# Tuning a nanobody against a Streptomyces S1 domain protein

Our target was an S1 RNA-binding domain-containing protein from Streptomyces.

Target sequence: MTEPRPTGPTPDDRRRAFMRTLRRGQHVTGTVTALPDFGVTFVDLGGCTAIINFPELSWRPFDHPSDIVSVGQVITARVIDVDLTRDRVSLSLKALSEDPTRAATTQTGRTVTGTSEQTG

Starting nanobody, numbered sequentially: QVQLVETGGGLVQPGGSLRLSCAASGFNFDDNDHGWARQVPGKGLEWVSYIYDNGSPRYQDSVKGRFTISRDNAKSTVYLQMNSLKPEDTAVYYCATVRVFVEEAREETSWGQGTQVTVSS

A model of the two together, with the target as the first chain:
């Protein structure tokens, strides 16, 4: 059986063309389409499906991706890798937010002049 | 036919080390992601570590700094080096290979038979 008569690019052609427009560090918006227990979370970007690796969902510990996102949810994420050889686009949710340990360390670990203990 | 054969489990004292190996055959090892999951008796299956097709590793927080996942594409083998083992690490460890069907937004996971790791004095 042949493919339906194409009068333009195939779905694979359009997907790969879309992937070539993506750049590492770019912010994209997409819809979460699946949350397997192991491996990756799937996100539809409109032009391709991308993935979020489990540790990229949050800075804080969690047990399941559904603790962070839900199927059908529209999210904004940062592109952290585009691999055209393996048709893989990887995203990160945690890259959009400040590392809570870094923020806490900055507040508590920087005792630059005028700490309450010194002035009190 | 996907085959995954785990070796390297056993009995070890707290603080000890084990290296798990997973020999794979019957599929395109290089293009898949791979991982290790474990099941504690009476509890559900939990992932432990995952290694992407490009070799980047990921770890559950409870094992970070103690466990190291790696892959050797030439030997079609996944490894899990487990250091500083604790009684809480006692479980059956399963090797997994994951084929990602990006267009279908799904994974197809195949599992090994499991290898017992027991951390006890």
């Amino acid at each position: 059986m042949t493919e339906p008569r194409p009068t333009g690019p195939t779905p694979d052609d359009r997907r790969r063309a879309f992937m070539r427009t993506l750049r590492r560090g770019q912010h994209v918006t997409g819809t979460v389409t699946a949350l397997p227990d192991f491996g990756v979370t799937f996100v539809d970007l409109g032009g391709c499906t991308a993935i979020i690796n489990f540790p990229e969902l949050s800075w804080r510990p969690f047990d399941h991706p559904s603790d962070i996102v839900s199927v059908g949810q529209v999210i904004t994420a940062r592109v952290i890798d585009v691999d055209l050889t393996r048709d893989r686009v990887s995203l990160s949710l945690k890259a959009l937010s400040e590392d809570p340990t870094r923020a806490a360390t900055t507040q508590t670990g920087r005792t630059v002049t005028g700490t309450s203990e010194q002035t009190g | 036919q996907v085959q995954l054969v785990e070796t390297g489990g056993g009995l070890v004292q707290p603080g000890g080390s084990l290296r798990l190996s997973c020999a794979a055959s019957g599929f395109n090892f290089d293009d898949n992601d791979h991982g290790w999951a474990r099941q504690v008796p009476g509890k559900g299956l939990e992932w432990v570590s995952y290694i992407y097709d490009n070799g980047s590793p990921r770890y559950q927080d409870s094992v970070k700094g103690r466990f190291t996942i790696s892959r050797d594409n030439a030997k079609s083998t996944v490894y899990l080096q487990m250091n500083s083992l604790k009684p809480e690490d006692t479980a059956v460890y399963y090797c997994a290979t994951v084929r990602v069907f990006v267009e279908e937004a799904r994974e197809e996971t195949s599992w090994g038979q499991g290898t017992q790791v027991t951390v006890s004095s």

Every structure and outcome here came from a model's prediction, not from an experiment.

## Trial 1: D30R and V102R

We began with D30R in CDR1 and V102R in CDR3. The binder's Asp30 had no lasting contact, while Val102 rested against the target's Thr49. Predicted binding after these mutations was far weaker. No reliable pose emerged, so we could not tell what either arginine did.

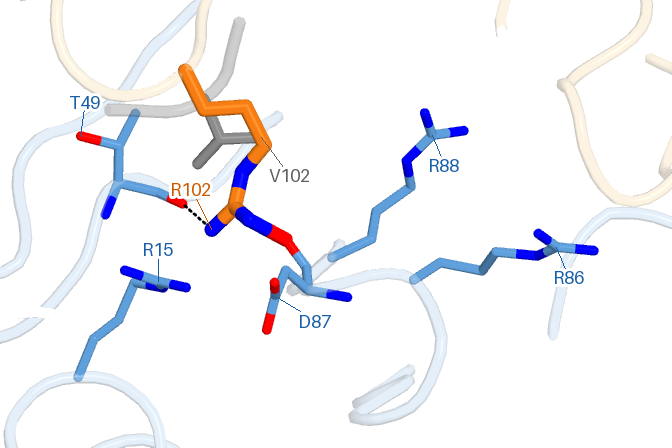
V102R near the target's Arg15, Thr49, Arg86, Asp87 and Arg88, with the old side chain gray, the new one orange and target residues blue. Dashes in these pictures mark polar contacts in a single prediction; the text follows the consensus of the predictions, so the two can differ.

## Trial 2: D31G

Next came D31G in CDR1, where aspartate formed a salt bridge with the target's Arg86. Following this mutation, the nanobody was predicted to bind about as strongly as before. Glycine made no lasting contact, but the binder's Asp33 and Tyr50 gained hydrogen bonds to the target's Asn53, perhaps compensating. The starting design stayed.

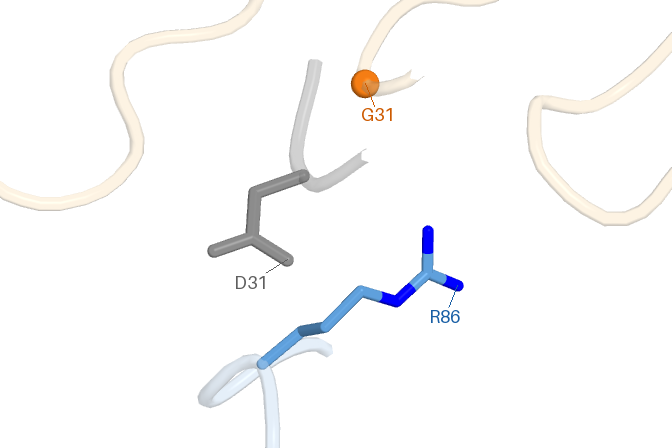
D31G beside the target's Arg86.

## Trial 3: F101S and E103Q

Both mutations lay in CDR3. Phe101 only grazed the target's Phe42, and Glu103 lay against its Arg15. In the prediction, the pair seemed to help binding greatly. Ser101 remained peripheral, while Gln103 kept the Arg15 contact and hydrogen-bonded to the target backbone at Thr49 and Asp87. An amide can donate hydrogen bonds where a carboxylate cannot, a plausible explanation, though neither mutation was tested alone. This became the best design so far.

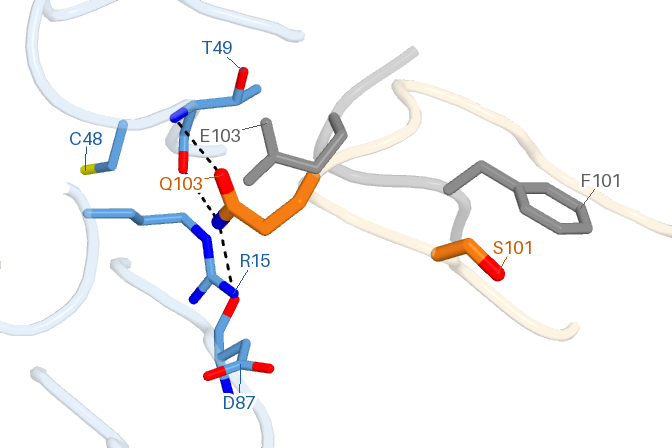
E103Q and F101S, with the target's Arg15, Cys48, Thr49 and Asp87.

## Trial 4: Y52F and E107I

In CDR2, Tyr52 now hydrogen-bonded to the target backbone at Gly39 and Phe54. In CDR3, Glu107 bonded to the target's Val40 backbone and touched Pro36 and Phe42. Modelled binding after Y52F and E107I was weaker. Phe52 merely brushed the target's Asn53, and Ile107 kept only the nonpolar contacts. Losing polar groups that could bond to the backbone probably mattered, and we kept neither mutation.

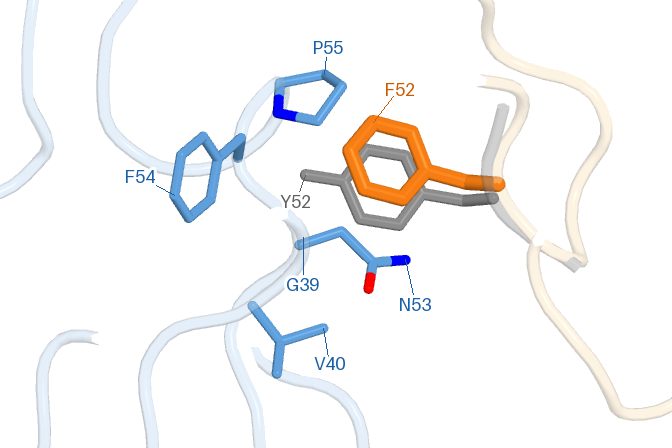
Y52F among the target's Gly39, Val40, Asn53, Phe54 and Pro55.

## Trial 5: E107F

Here Glu107, with that same bond to the target's Val40, was mutated alone. Following E107F, the nanobody was predicted to bind more weakly. Phenylalanine still touched the target's Pro36 and Phe42, but the hydrogen bond vanished and the pose moved. A greasy ring was apparently no substitute for a polar tip, so glutamate stayed.

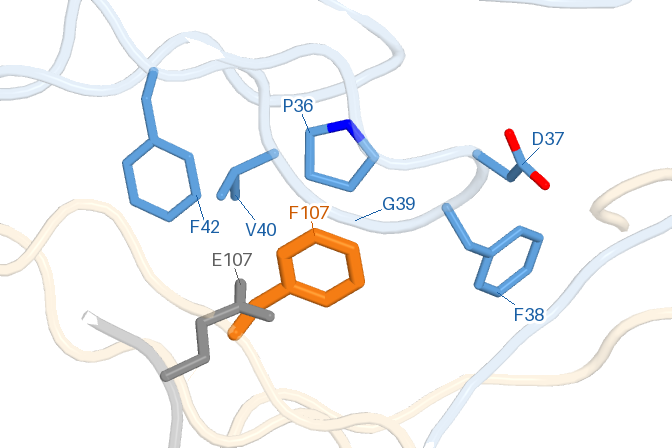
E107F beside the target's Pro36 to Val40 and Phe42.

## Trial 6: R99V

Arg99, in CDR3, had no lasting contact with the target. R99V seemed to hurt predicted binding badly. Valine made no contact either, but the binder repositioned and its Tyr52 lost its bonds to the target backbone. The effect was presumably indirect, and we kept arginine.

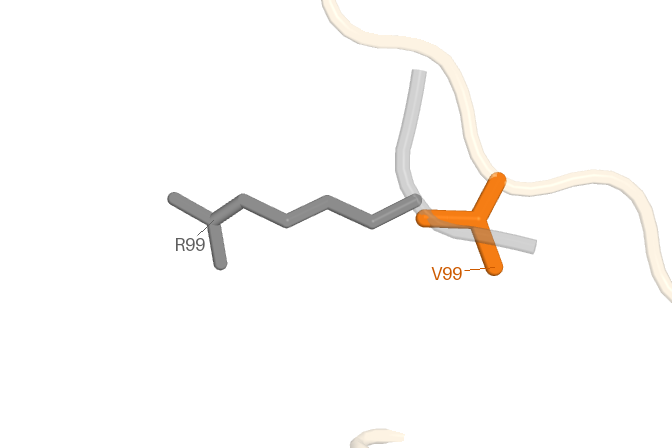
R99V, with no target residue close enough to draw.

## Trial 7: N54H

Back in CDR2, Asn54 just brushed the target's Asn53. Computed binding after N54H was far weaker. Histidine ended up grazing the target's Asp81 in a shifted pose, and the binder's Tyr50 lost contact with the target's Phe38. Perhaps the ring disturbed the CDR2 loop; its own contacts explained little. Asparagine stayed.

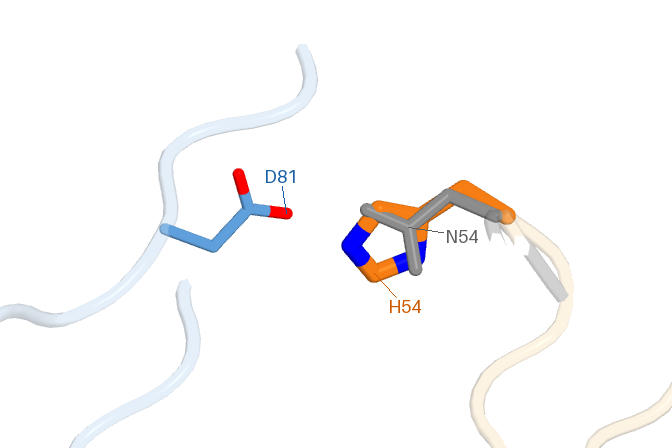
N54H near the target's Asp81, with the old binder laid onto the new pose.

## Trial 8: Y50W and R106L

Tyr50, in CDR2, leaned on the target's Phe38 and Gly39, while Arg106, in CDR3, skimmed its Phe42. Following Y50W and R106L, the nanobody was expected to bind much more weakly. Leu106 stayed marginal, and as the pose shifted, Trp50 met the target's Asn53 and Pro55 instead. The larger ring may not have fitted tyrosine's place, though either mutation could have been responsible. Neither was kept.

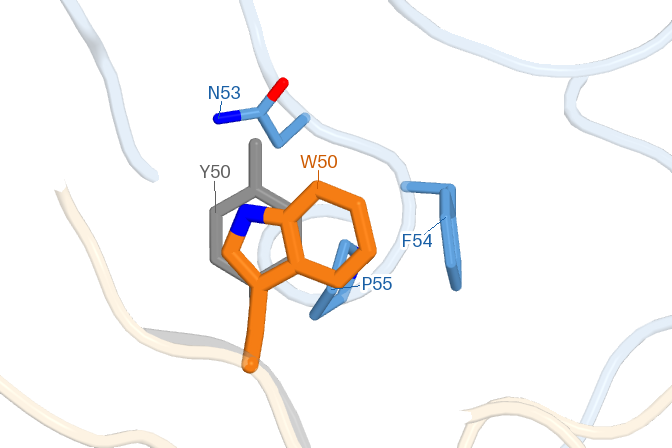
Y50W with the target's Asn53, Phe54 and Pro55, the old binder laid onto the new pose.

## Trial 9: Y50K and Q103N

This trial mutated Tyr50 again, along with Gln103, which bonded to the target backbone at Thr49 and Asp87. The pair seemed to hurt predicted binding severely. Lys50 still reached the target's Phe38, even bonding to its backbone, but Asn103 only grazed Arg15. Asparagine is one carbon shorter than glutamine and probably fell short of those backbone partners, though lysine may have contributed. Both were dropped.

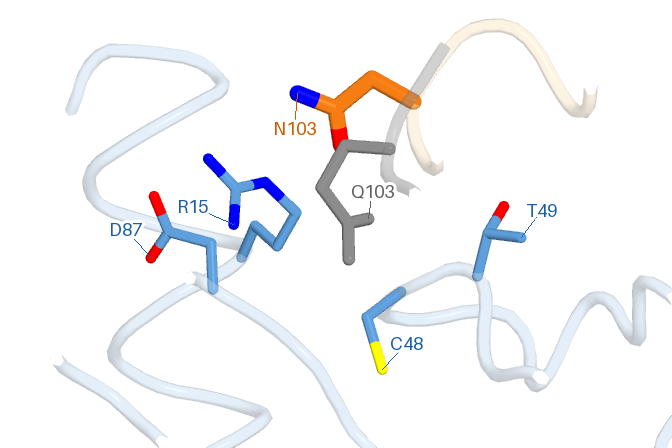
Q103N near the target's Arg15, Cys48, Thr49 and Asp87.

## Trial 10: Y50T and A105P

Now Tyr50, against the target's Phe38 and Gly39, was mutated together with CDR3's Ala105, which touched the target's Phe42. Predicted binding after Y50T and A105P was far weaker. Without a trustworthy pose, we could only guess that losing the ring or constraining the loop with proline was costly. Neither was carried forward.

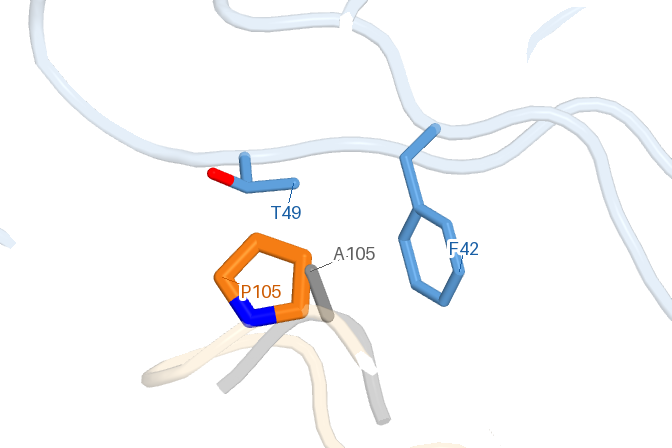
A105P near the target's Phe42 and Thr49.

## Trial 11: P57A and R58Y

In CDR2, Pro57 lightly touched the target's Pro55. Arg58 contacted its Phe38 and Phe54 and bonded to its backbone at Asp37 and Asp63. Following these mutations, the nanobody was predicted to bind more strongly. Ala57 remained marginal, while Tyr58 settled against the target's Phe54 and Pro55 and bonded to the Phe62 backbone. An aromatic ring plausibly suited that patch, although removing proline may also have helped. This became the best design so far.

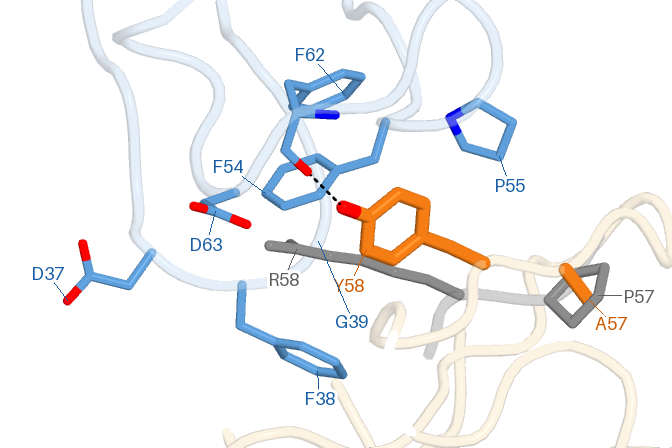
R58Y and P57A, with target residues including Asp37, Phe38, Phe54, Pro55, Phe62 and Asp63.

## Trial 12: V98F

Val98, in CDR3, had no lasting target contact. V98F seemed to hurt modelled binding. The new ring reached the target's Phe38, but the binder's Glu107 lost its bond to the target's Val40 backbone. The added bulk may have cost more than it gained, so valine stayed.

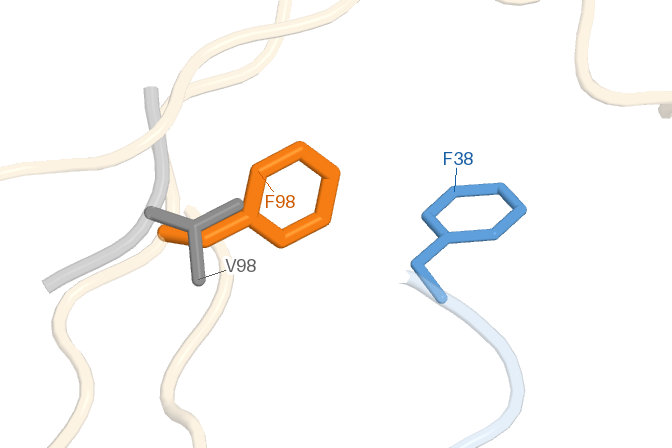
V98F beside the target's Phe38.

## Trial 13: R99V

We returned to Arg99, still without a lasting contact, now in the design carrying Ala57 and Tyr58. Predicted binding after R99V was stronger. Valine again made no lasting contact, and again the pose shifted. This time the binder's Asp33 gained a salt bridge with the target's Arg88, and framework Trp47 bonded to the target's Phe38 backbone, while the binder's Asp31 lost its salt bridge.

So the same mutation had opposite predicted effects, perhaps because the altered CDR2 suited a different pose. This became the best design so far.

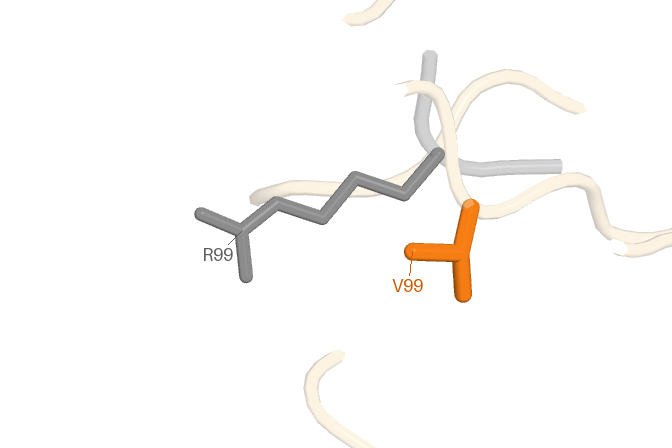
R99V, with no target residue near enough to show.

## Trial 14: Y52F and E107N

In this pose, the binder's Tyr52 touched the target's Ile51 and hydrogen-bonded to its Ser90, while Glu107 bonded to the target backbone at Gly39 and Val40. Following Y52F and E107N, the nanobody was predicted to bind far more weakly. Phe52 moved to the target's Val40 and Asn53, while Asn107 still bonded to the backbone, at Phe38 and Val40. That cast suspicion on the missing tyrosine hydroxyl without clearing asparagine. We kept neither.

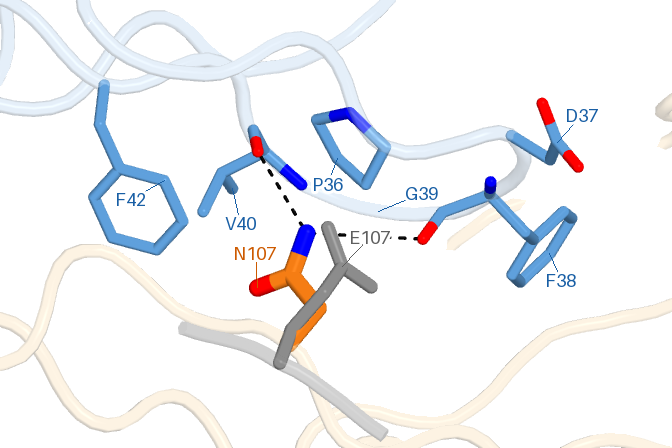
E107N beside the target's Pro36 to Val40 and Phe42.

## Trial 15: E107F

Here Glu107, bonded to the target's Gly39 and Val40, was again mutated alone. E107F seemed to hurt predicted binding greatly. The ring touched the target's Pro36 and Phe42 but made no hydrogen bonds, and the binder's Trp47 and Asn54 lost theirs too. As before, this loop appeared to need a polar partner, and glutamate stayed.

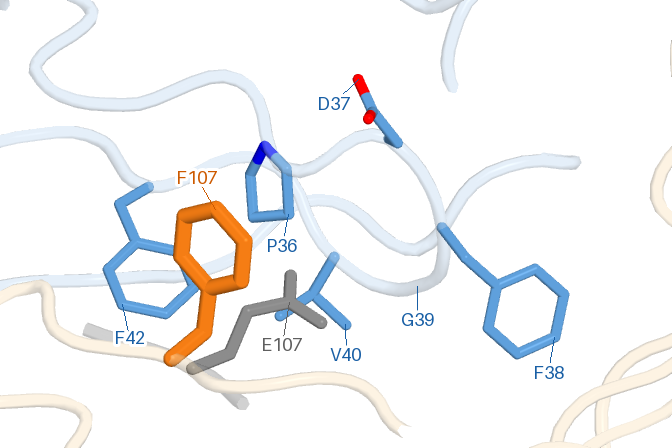
E107F with the target's Pro36 to Val40 and Phe42.

## What this target wants

The overall best design came from trial 13. It carried P57A, R58Y, R99V, F101S and E103Q, and was predicted to bind far more strongly than the starting nanobody.

Final sequence: QVQLVETGGGLVQPGGSLRLSCAASGFNFDDNDHGWARQVPGKGLEWVSYIYDNGSAYYQDSVKGRFTISRDNAKSTVYLQMNSLKPEDTAVYYCATVVVSVQEAREETSWGQGTQVTVSS

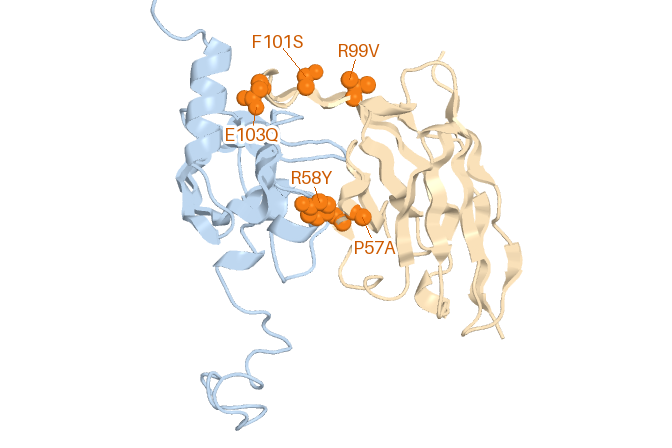
The final complex, with the target pale blue, the binder pale orange and side chains that differ from the start as orange spheres.

The predictions favored a nonpolar cradle for the target's Phe38, including the binder's Trp47, Tyr50, Val98 and Trp111, with Tyr58 against the target's Pro55. Small binder residues, Val100 and Ala105, covered the target's Phe42, and Val102 met its Thr49 and Ile51.

Around that core, they favored polar side chains of the right reach: Gln103 for the target backbone at Thr49 and Asp87, Glu107 for that at Gly39 and Val40, and Tyr52 for the target's Ser90. The binder's Asp33 and Asp53 supplied negative charge for the target's Arg86 and Arg88.

The predictions argued against purely hydrophobic residues at binder position 107 and extra bulk at 54 or 98. Replacing Tyr50 or Tyr52, or shortening Gln103, also fared poorly, though always alongside another mutation. And valine at 99 was favored only once CDR2 had changed, so even a residue away from the interface had to be judged in context.